Biochemist: Which surface does this minibinder cover on the multidrug resistance operon repressor from Stappiaceae?

The target is: MSDQSKQPQHDPAPPDEDHPVLKLRQFMPYRLNHLAETVSRSFSKIYADKYGIGIPEWRVLATLGEHGSMAARDIGRETSMHKTKVSRAVSALAEKGFLERNRSSGDQREHPLQLSKKGLALYEDIVPKALSYSKGLLDALTEDQKAMLEDILDRLALAADPTSVD

The 90-residue starting binder is: NELLERAEDVMYTVEEFFEDDEEVDEEEVKEFSKEILKIQRKLYKEAKKQLKDGEMSKKEYKEFKKKFKKILDEIDKVFEIDEFKEILNQ

Predicted structure:
């Protein structure tokens, strides 16, 4: 039985079985990354235009808001950001006056970073909006789905890195 | 003066970037340097405005220009590339 009527032979050929193609929108690692990027861009609208900071700057600012004073390399480890991205974000935040070096610390050569008064005010303005955004995002889910999502995320994190421990 | 402190904090970030032993390729260094030059132009424009408006003294403006030049000199020490020497002469 021939099925040639469904797909003309003159169109660009689909991948055949001798040359498999990874369909990215069906590939879970790609889907998870794409969703995270979509959420990050959507959330960034809360702060990008109003404060002129991008996603990397927000991550540095939020890390310092949570942890207080940190050296730049510790920020890189905490955020999983490449050294170059951290340095660019720190420089941009310093230029805008949102962070400062803690010059009174014992280790003068590292000069740990902290939020300035202006940076802390910015952080405190964004936090309730960030929490509201997160709550609104999850409103698409039932209570059972929320609980299941947490379990799924924990299981996938362990599967991807078996040495991780909560 | 707050603008001077902001310029100094940028300078320390530049120094930390180049003093770190972690390997960074030439393209990454060029991208970082471009962002720093953009930041310097913004700070310089603000300093000129503060001088014109009387918010910054001539003494403070001279100090700001010194920090601005120091930032460019740090970039030049690492690159040894003629195109950055042209930027430093501006």
């Amino acid at each position: 039985m021939s099925d040639q009527s469904k797909q003309p032979q003159h169109d660009p050929a689909p991948p055949d079985e001798d040359h498999p193609v990874l369909k990215l929108r069906q590939f879970m690692p790609y889907r998870l990354n794409h969703l995270a990027e979509t959420v990050s861009r959507s959330f960034s609208k809360i702060y990008a235009d109003k404060y002129g900071i991008g996603i990397p700057e927000w991550r540095v600012l939020a890390t310092l808001g949570e942890h207080g004073s940190m050296a730049a390399r510790d920020i890189g480890r905490e955020t999983s950001m490449h050294k170059t991205k951290v340095s660019r974000a720190v420089s941009a935040l310093a230029e805008k006056g949102f962070l400062e070096r803690n010059r009174s610390s014992g280790d003068q050569r590292e000069h740990p970073l902290q939020l300035s008064k202006k940076g802390l005010a910015l952080y405190e303005d964004i936090v309730p909006k960030a929490l509201s955004y997160s709550k609104g995002l999850l409103d698409a889910l039932t209570e059972d789905q929320k609980a299941m999502l947490e379990d799924i995320l924990d299981r996938l994190a362990l599967a991807a890195d078996p040495t991780s421990v909560d | 003066n707050e603008l001077l402190e902001r310029a100094e904090d940028v300078m320390y970030t530049v120094e930390e970037f180049f003093e770190d032993d972690e390997e960074v390729d030439e393209e990454e260094v060029k991208e970082f340097s471009k962002e720093i030059l953009k930041i310097q132009r913004k700070l310089y424009k603000e300093a000129k405005k503060q001088l014109k408006d009387g918010e910054m003294s001539k003494k403070e403006y001279k100090e700001f220009k010194k920090k601005f030049k120091k930032i460019l000199d740090e970039i030049d020490k690492v690159f040894e590339i003629d195109e950055f020497k042209e930027i430093l002469n501006q």

Structural biologist: It covers a helix running from target Lys83 to Lys96, plus the neighboring strand and loop carrying Arg101 and Arg103. The patch is largely basic, although it includes acidic Glu95. The binder meets it with two helices and their connecting loop. All structures and outcomes here are computed, not measured. Each variant is compared with the template, the best design so far.

Biochemist: What does the mutation E22A do? Binder Glu22, in the loop, only grazes target Lys83.

Structural biologist: It gives a predicted loss. No reliable binding pose emerges, but removing an acid near that lysine may weaken their attraction.

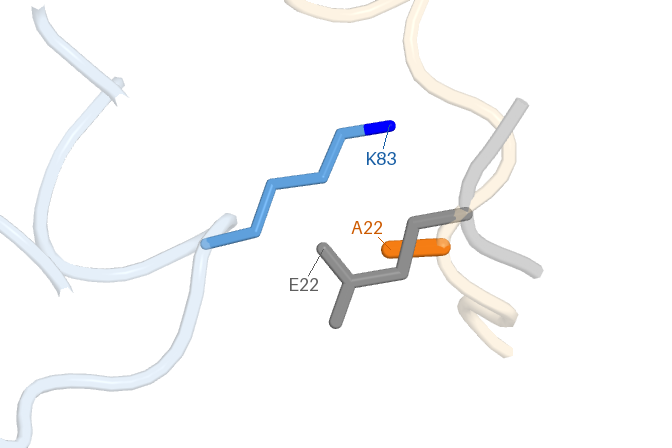
E22A beside target Lys83, with the old side chain gray, the new one orange and target residues blue. Here and below, any dashes link polar atoms that lie close in one sampled model; the description keeps to bonds found in a majority of the models.

Biochemist: And R6K? Arg6, on binder helix 1, hydrogen-bonds to the backbone of target Glu95 and rests against Gly97.

Structural biologist: Predicted affinity falls, and the binder's placement becomes uncertain. Lysine keeps the charge, so arginine's broad guanidinium group may be what matters.

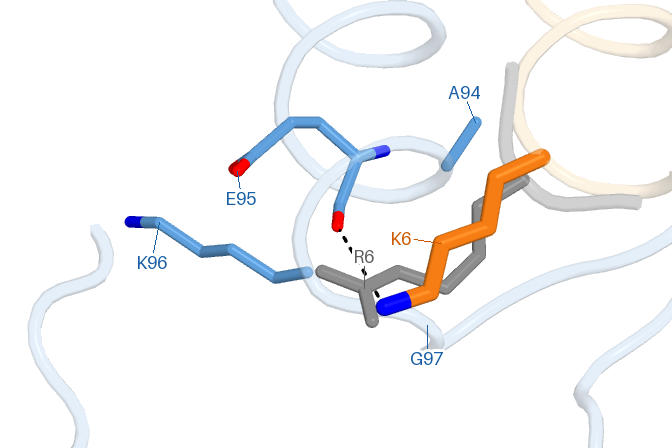
R6K with target Ala94, Glu95, Lys96 and Gly97.

Biochemist: What about F32E? Phe32, on binder helix 2, lies against target Ser87 and Arg88.

Structural biologist: It is disfavored by the calculation, with no dependable pose. Glutamate could pair with arginine in principle, but apparently cannot replace the ring's packing.

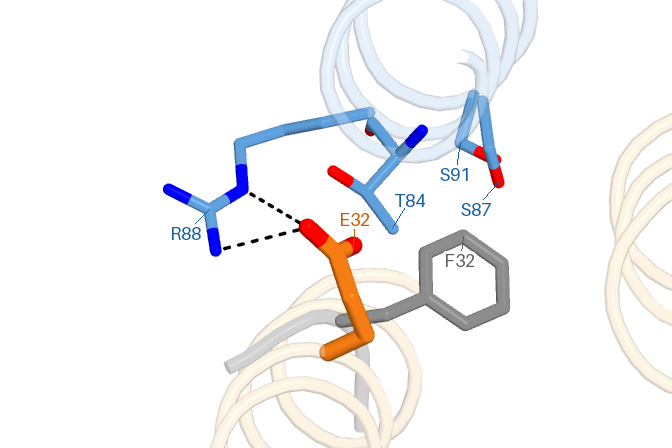
F32E with target Thr84, Ser87, Arg88 and Ser91.

Biochemist: How does T13L fare? Thr13, on helix 1, touches target Ser87 and Val90 and hydrogen-bonds to Arg101.

Structural biologist: The predicted loss is large. The new contacts cannot be read reliably, but leucine lacks the hydroxyl and may be too bulky here.

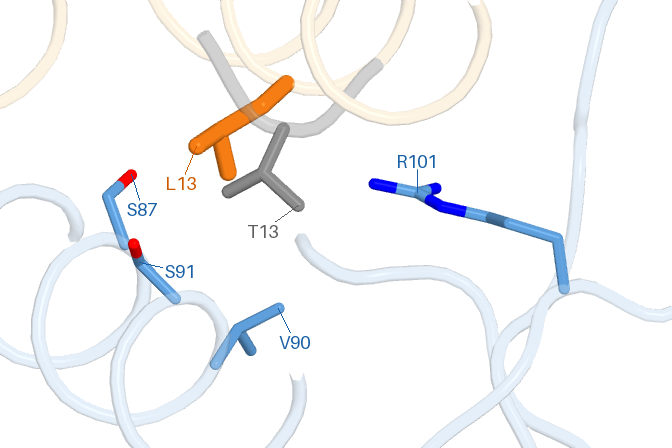
T13L with target Ser87, Val90, Ser91 and Arg101.

Biochemist: And E16R? Glu16, on helix 1, forms a salt bridge with target Arg101.

Structural biologist: Predicted affinity falls sharply, leaving no convincing arrangement. Reversing the charge probably turns attraction to Arg101 into repulsion.

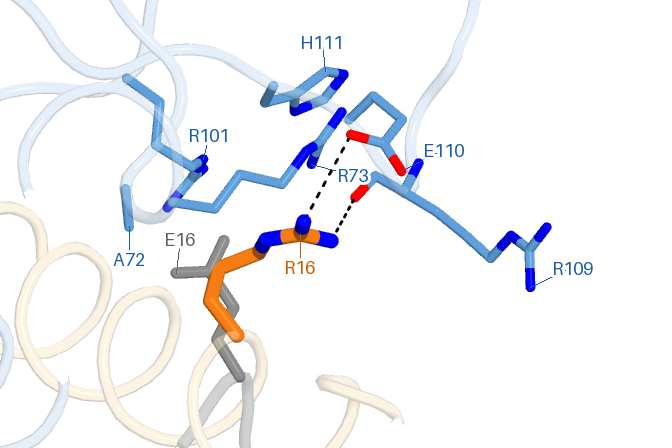
E16R with target residues including Arg73, Arg101, Arg109 and His111.

Biochemist: What does R6A do, replacing the binder arginine that meets target Glu95 and Gly97?

Structural biologist: The calculation disfavors it and cannot place the binder with confidence. Alanine presumably lacks both the reach and the hydrogen-bonding group of arginine.

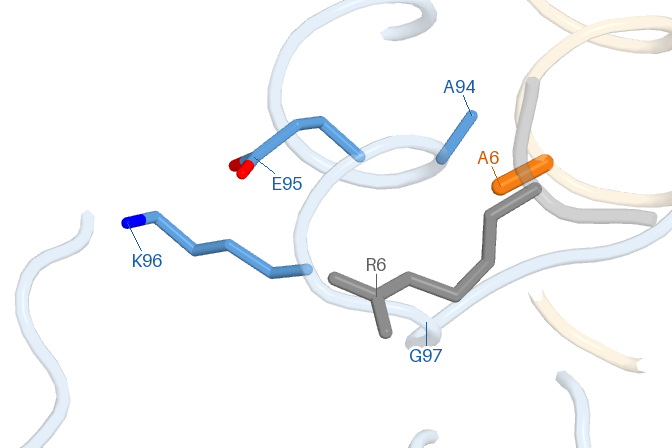
R6A with target Ala94, Glu95, Lys96 and Gly97.

Biochemist: How about D9E? Asp9, on helix 1, touches target Glu100 and Arg101 and forms a salt bridge with Arg103.

Structural biologist: Predicted affinity is essentially unchanged, so the starting design remains the template. Glutamate keeps those contacts, adding a salt bridge to Arg101 and a hydrogen bond to its backbone. The cost of ordering a longer side chain may offset these additions.

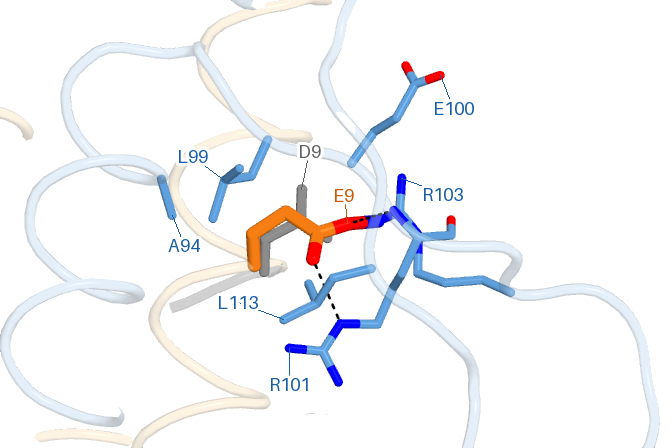
D9E with target residues including Glu100, Arg101 and Arg103.

Biochemist: And F17Y? Phe17, on helix 1, contacts target Lys83, Thr84 and Ser87, with a backbone hydrogen bond to Lys83.

Structural biologist: That brings a large predicted gain and becomes the template. Tyrosine keeps the backbone bond and the packing against Lys83 and Thr84, loses the Ser87 contact, and hydrogen-bonds to Thr84. Its hydroxyl plausibly anchors the ring. Other contacts shift too, with binder Glu5 now reaching target Arg103.

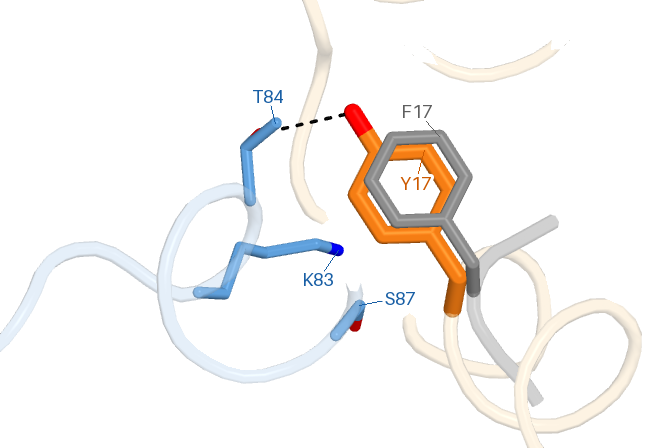
F17Y with target Lys83, Thr84 and Ser87.

Biochemist: What about E22D? In this template, binder Glu22 forms a salt bridge with target Lys83.

Structural biologist: Predicted affinity falls. Asp22 makes no lasting contact with the target. Together with the alanine variant, this suggests that the position needs both charge and reach.

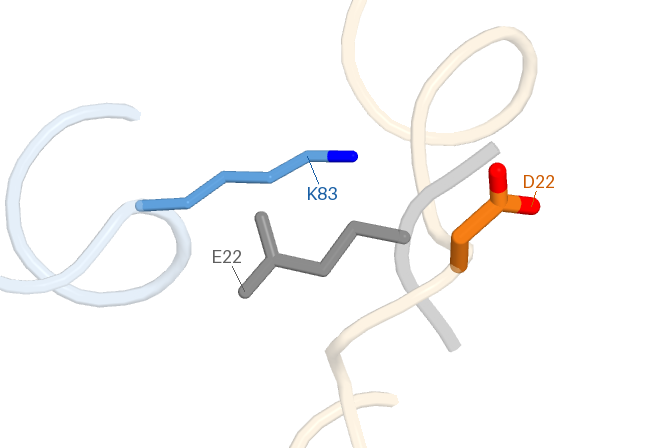
E22D with target Lys83.

Biochemist: How does I39L fare? Ile39, on helix 2, sits against target Ser91 and Glu95.

Structural biologist: It is strongly disfavored by the calculation. Leucine touches the same residues, so the local contacts do not explain it. Elsewhere, binder Val10 leaves target Ser91 and binder Asp20 loses its salt bridge to target Lys83, hinting that different branching shifts the fit.

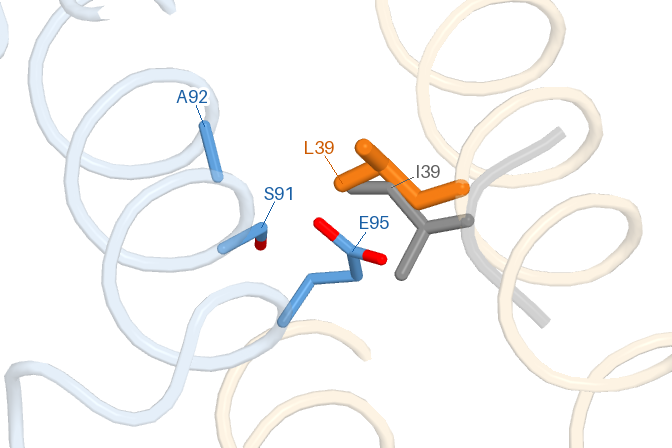
I39L with target Ser91, Ala92 and Glu95.

Biochemist: And R6M? Binder Arg6 now lies against target Ala94 and Gly97, near the similarly charged Lys118.

Structural biologist: A large predicted loss follows. Methionine touches target Glu95 instead, and the binder loses Asp20's salt bridge and Glu28's hydrogen bond to target Thr84. With lysine and alanine also disfavored, arginine's shape and polar tip seem to outweigh any repulsion from Lys118.

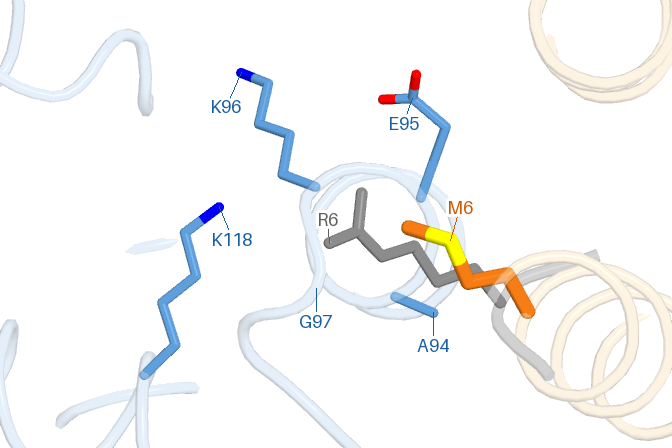
R6M with target residues including Ala94, Glu95, Gly97 and Lys118.

Biochemist: What does E35D do? Glu35, on helix 2, leans on target Arg88 and forms a salt bridge with it.

Structural biologist: Predicted affinity rises, and E35D joins F17Y in the template. Aspartate keeps both interactions, perhaps with less flexibility to surrender. Binder Arg6 also no longer sits close to target Lys118, although binder Glu5 loses target Arg103, so the cause is uncertain.

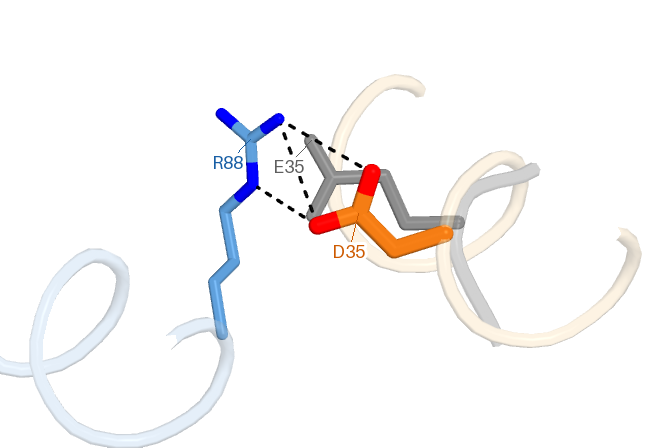
E35D with target Arg88.

Biochemist: And E28D? Glu28, on helix 2, currently hydrogen-bonds to target His82 and touches Thr84.

Structural biologist: The calculation shows no clear preference, so the template keeps Glu28. Aspartate retains the Thr84 contact without the His82 bond, suggesting that this bond contributes little.

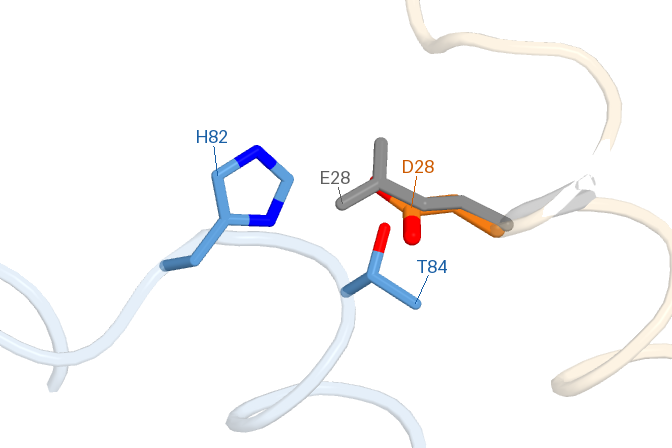
E28D with target His82 and Thr84.

Biochemist: What about L43H? Leu43, on helix 2, rests against target Glu95.

Structural biologist: It comes out as a predicted loss. Histidine finds no stable partner on the target, and binder Arg6 loses its hold on target Glu95 and Gly97. A new salt bridge from binder Lys42 to Glu95 apparently cannot compensate.

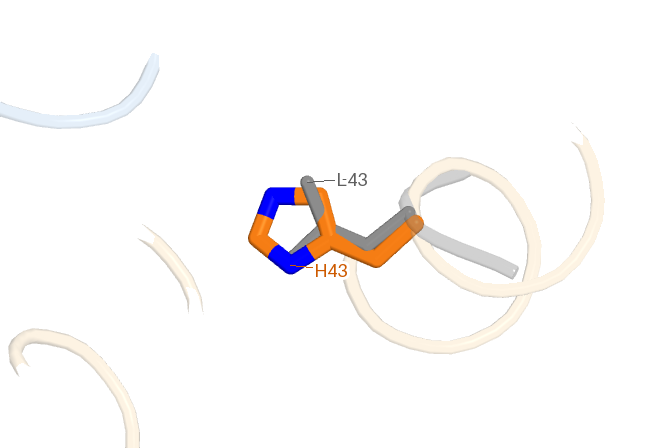
L43H, with the old binder laid onto the new pose and no target residue close enough to draw.

Biochemist: How does V24L fare? Val24, in the binder's loop, touches target Lys83.

Structural biologist: Predicted affinity stays about level, and Val24 remains. Leucine only brushes Lys83, while binder Glu28 gains a hydrogen bond to target Thr84, so small effects may cancel.

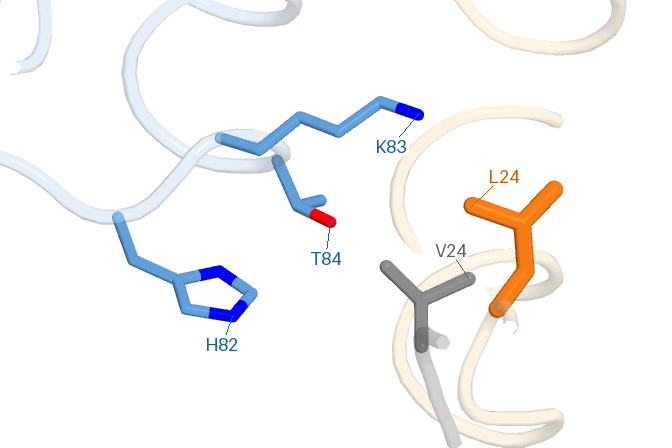
V24L with target His82, Lys83 and Thr84.

Biochemist: And E46R? Glu46, on helix 2, has no persistent contact with the target.

Structural biologist: It is favored by the calculation and enters the template. Arg46 forms a salt bridge with target Glu95, and binder Lys42 is no longer close to the positive charge of target Lys96. A long, basic side chain probably turns an idle position into a useful partner for that acid.

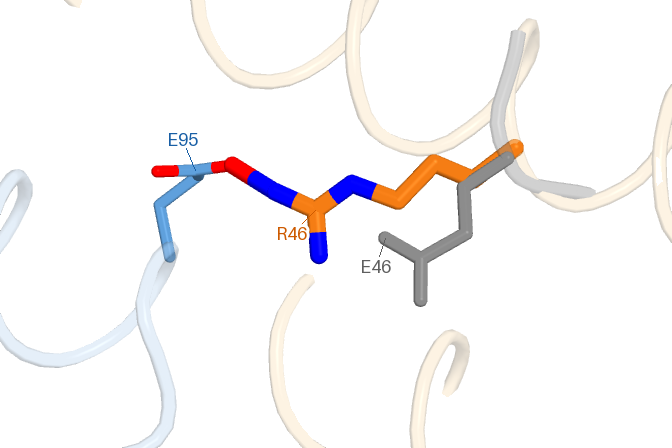
E46R with target Glu95.

Biochemist: Which design is best overall?

Structural biologist: The one carrying F17Y, E35D and E46R, which shows a large predicted gain over the start and a confidently modelled interface.

Its sequence is: NELLERAEDVMYTVEEYFEDDEEVDEEEVKEFSKDILKIQRKLYKRAKKQLKDGEMSKKEYKEFKKKFKKILDEIDKVFEIDEFKEILNQ

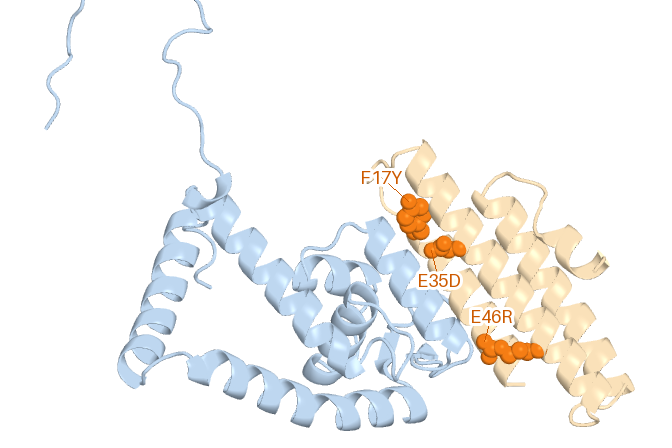
The final complex, with the target pale blue, the binder pale orange and the F17Y, E35D and E46R side chains as orange spheres.

Biochemist: So what does this target want from a binder?

Structural biologist: The predictions favor matching charges locally. Binder Glu8 and Asp9 face target Arg103, binder Glu16 faces Arg101, binder Asp35 faces Arg88, and the loop's Asp20 and Glu22 lie beside Lys83. Target Glu95 suits a positive partner, supplied by Arg46. Acid length depends on the site: longer is favored at 22, shorter at 35, and either is tolerated at 9 and 28.

Along the target helix, the predictions favor a binder with a hydrogen-bonding aromatic at Tyr17, small, polar Thr13, the guanidinium of Arg6, and nonpolar packing from Phe32, Ile39 and Leu43. They argue against reversing the charge at 16, replacing Arg6, or putting polar residues at 32 or 43. Leucine is strongly disfavored at 13 and even at 39, where it differs from the original only in branching.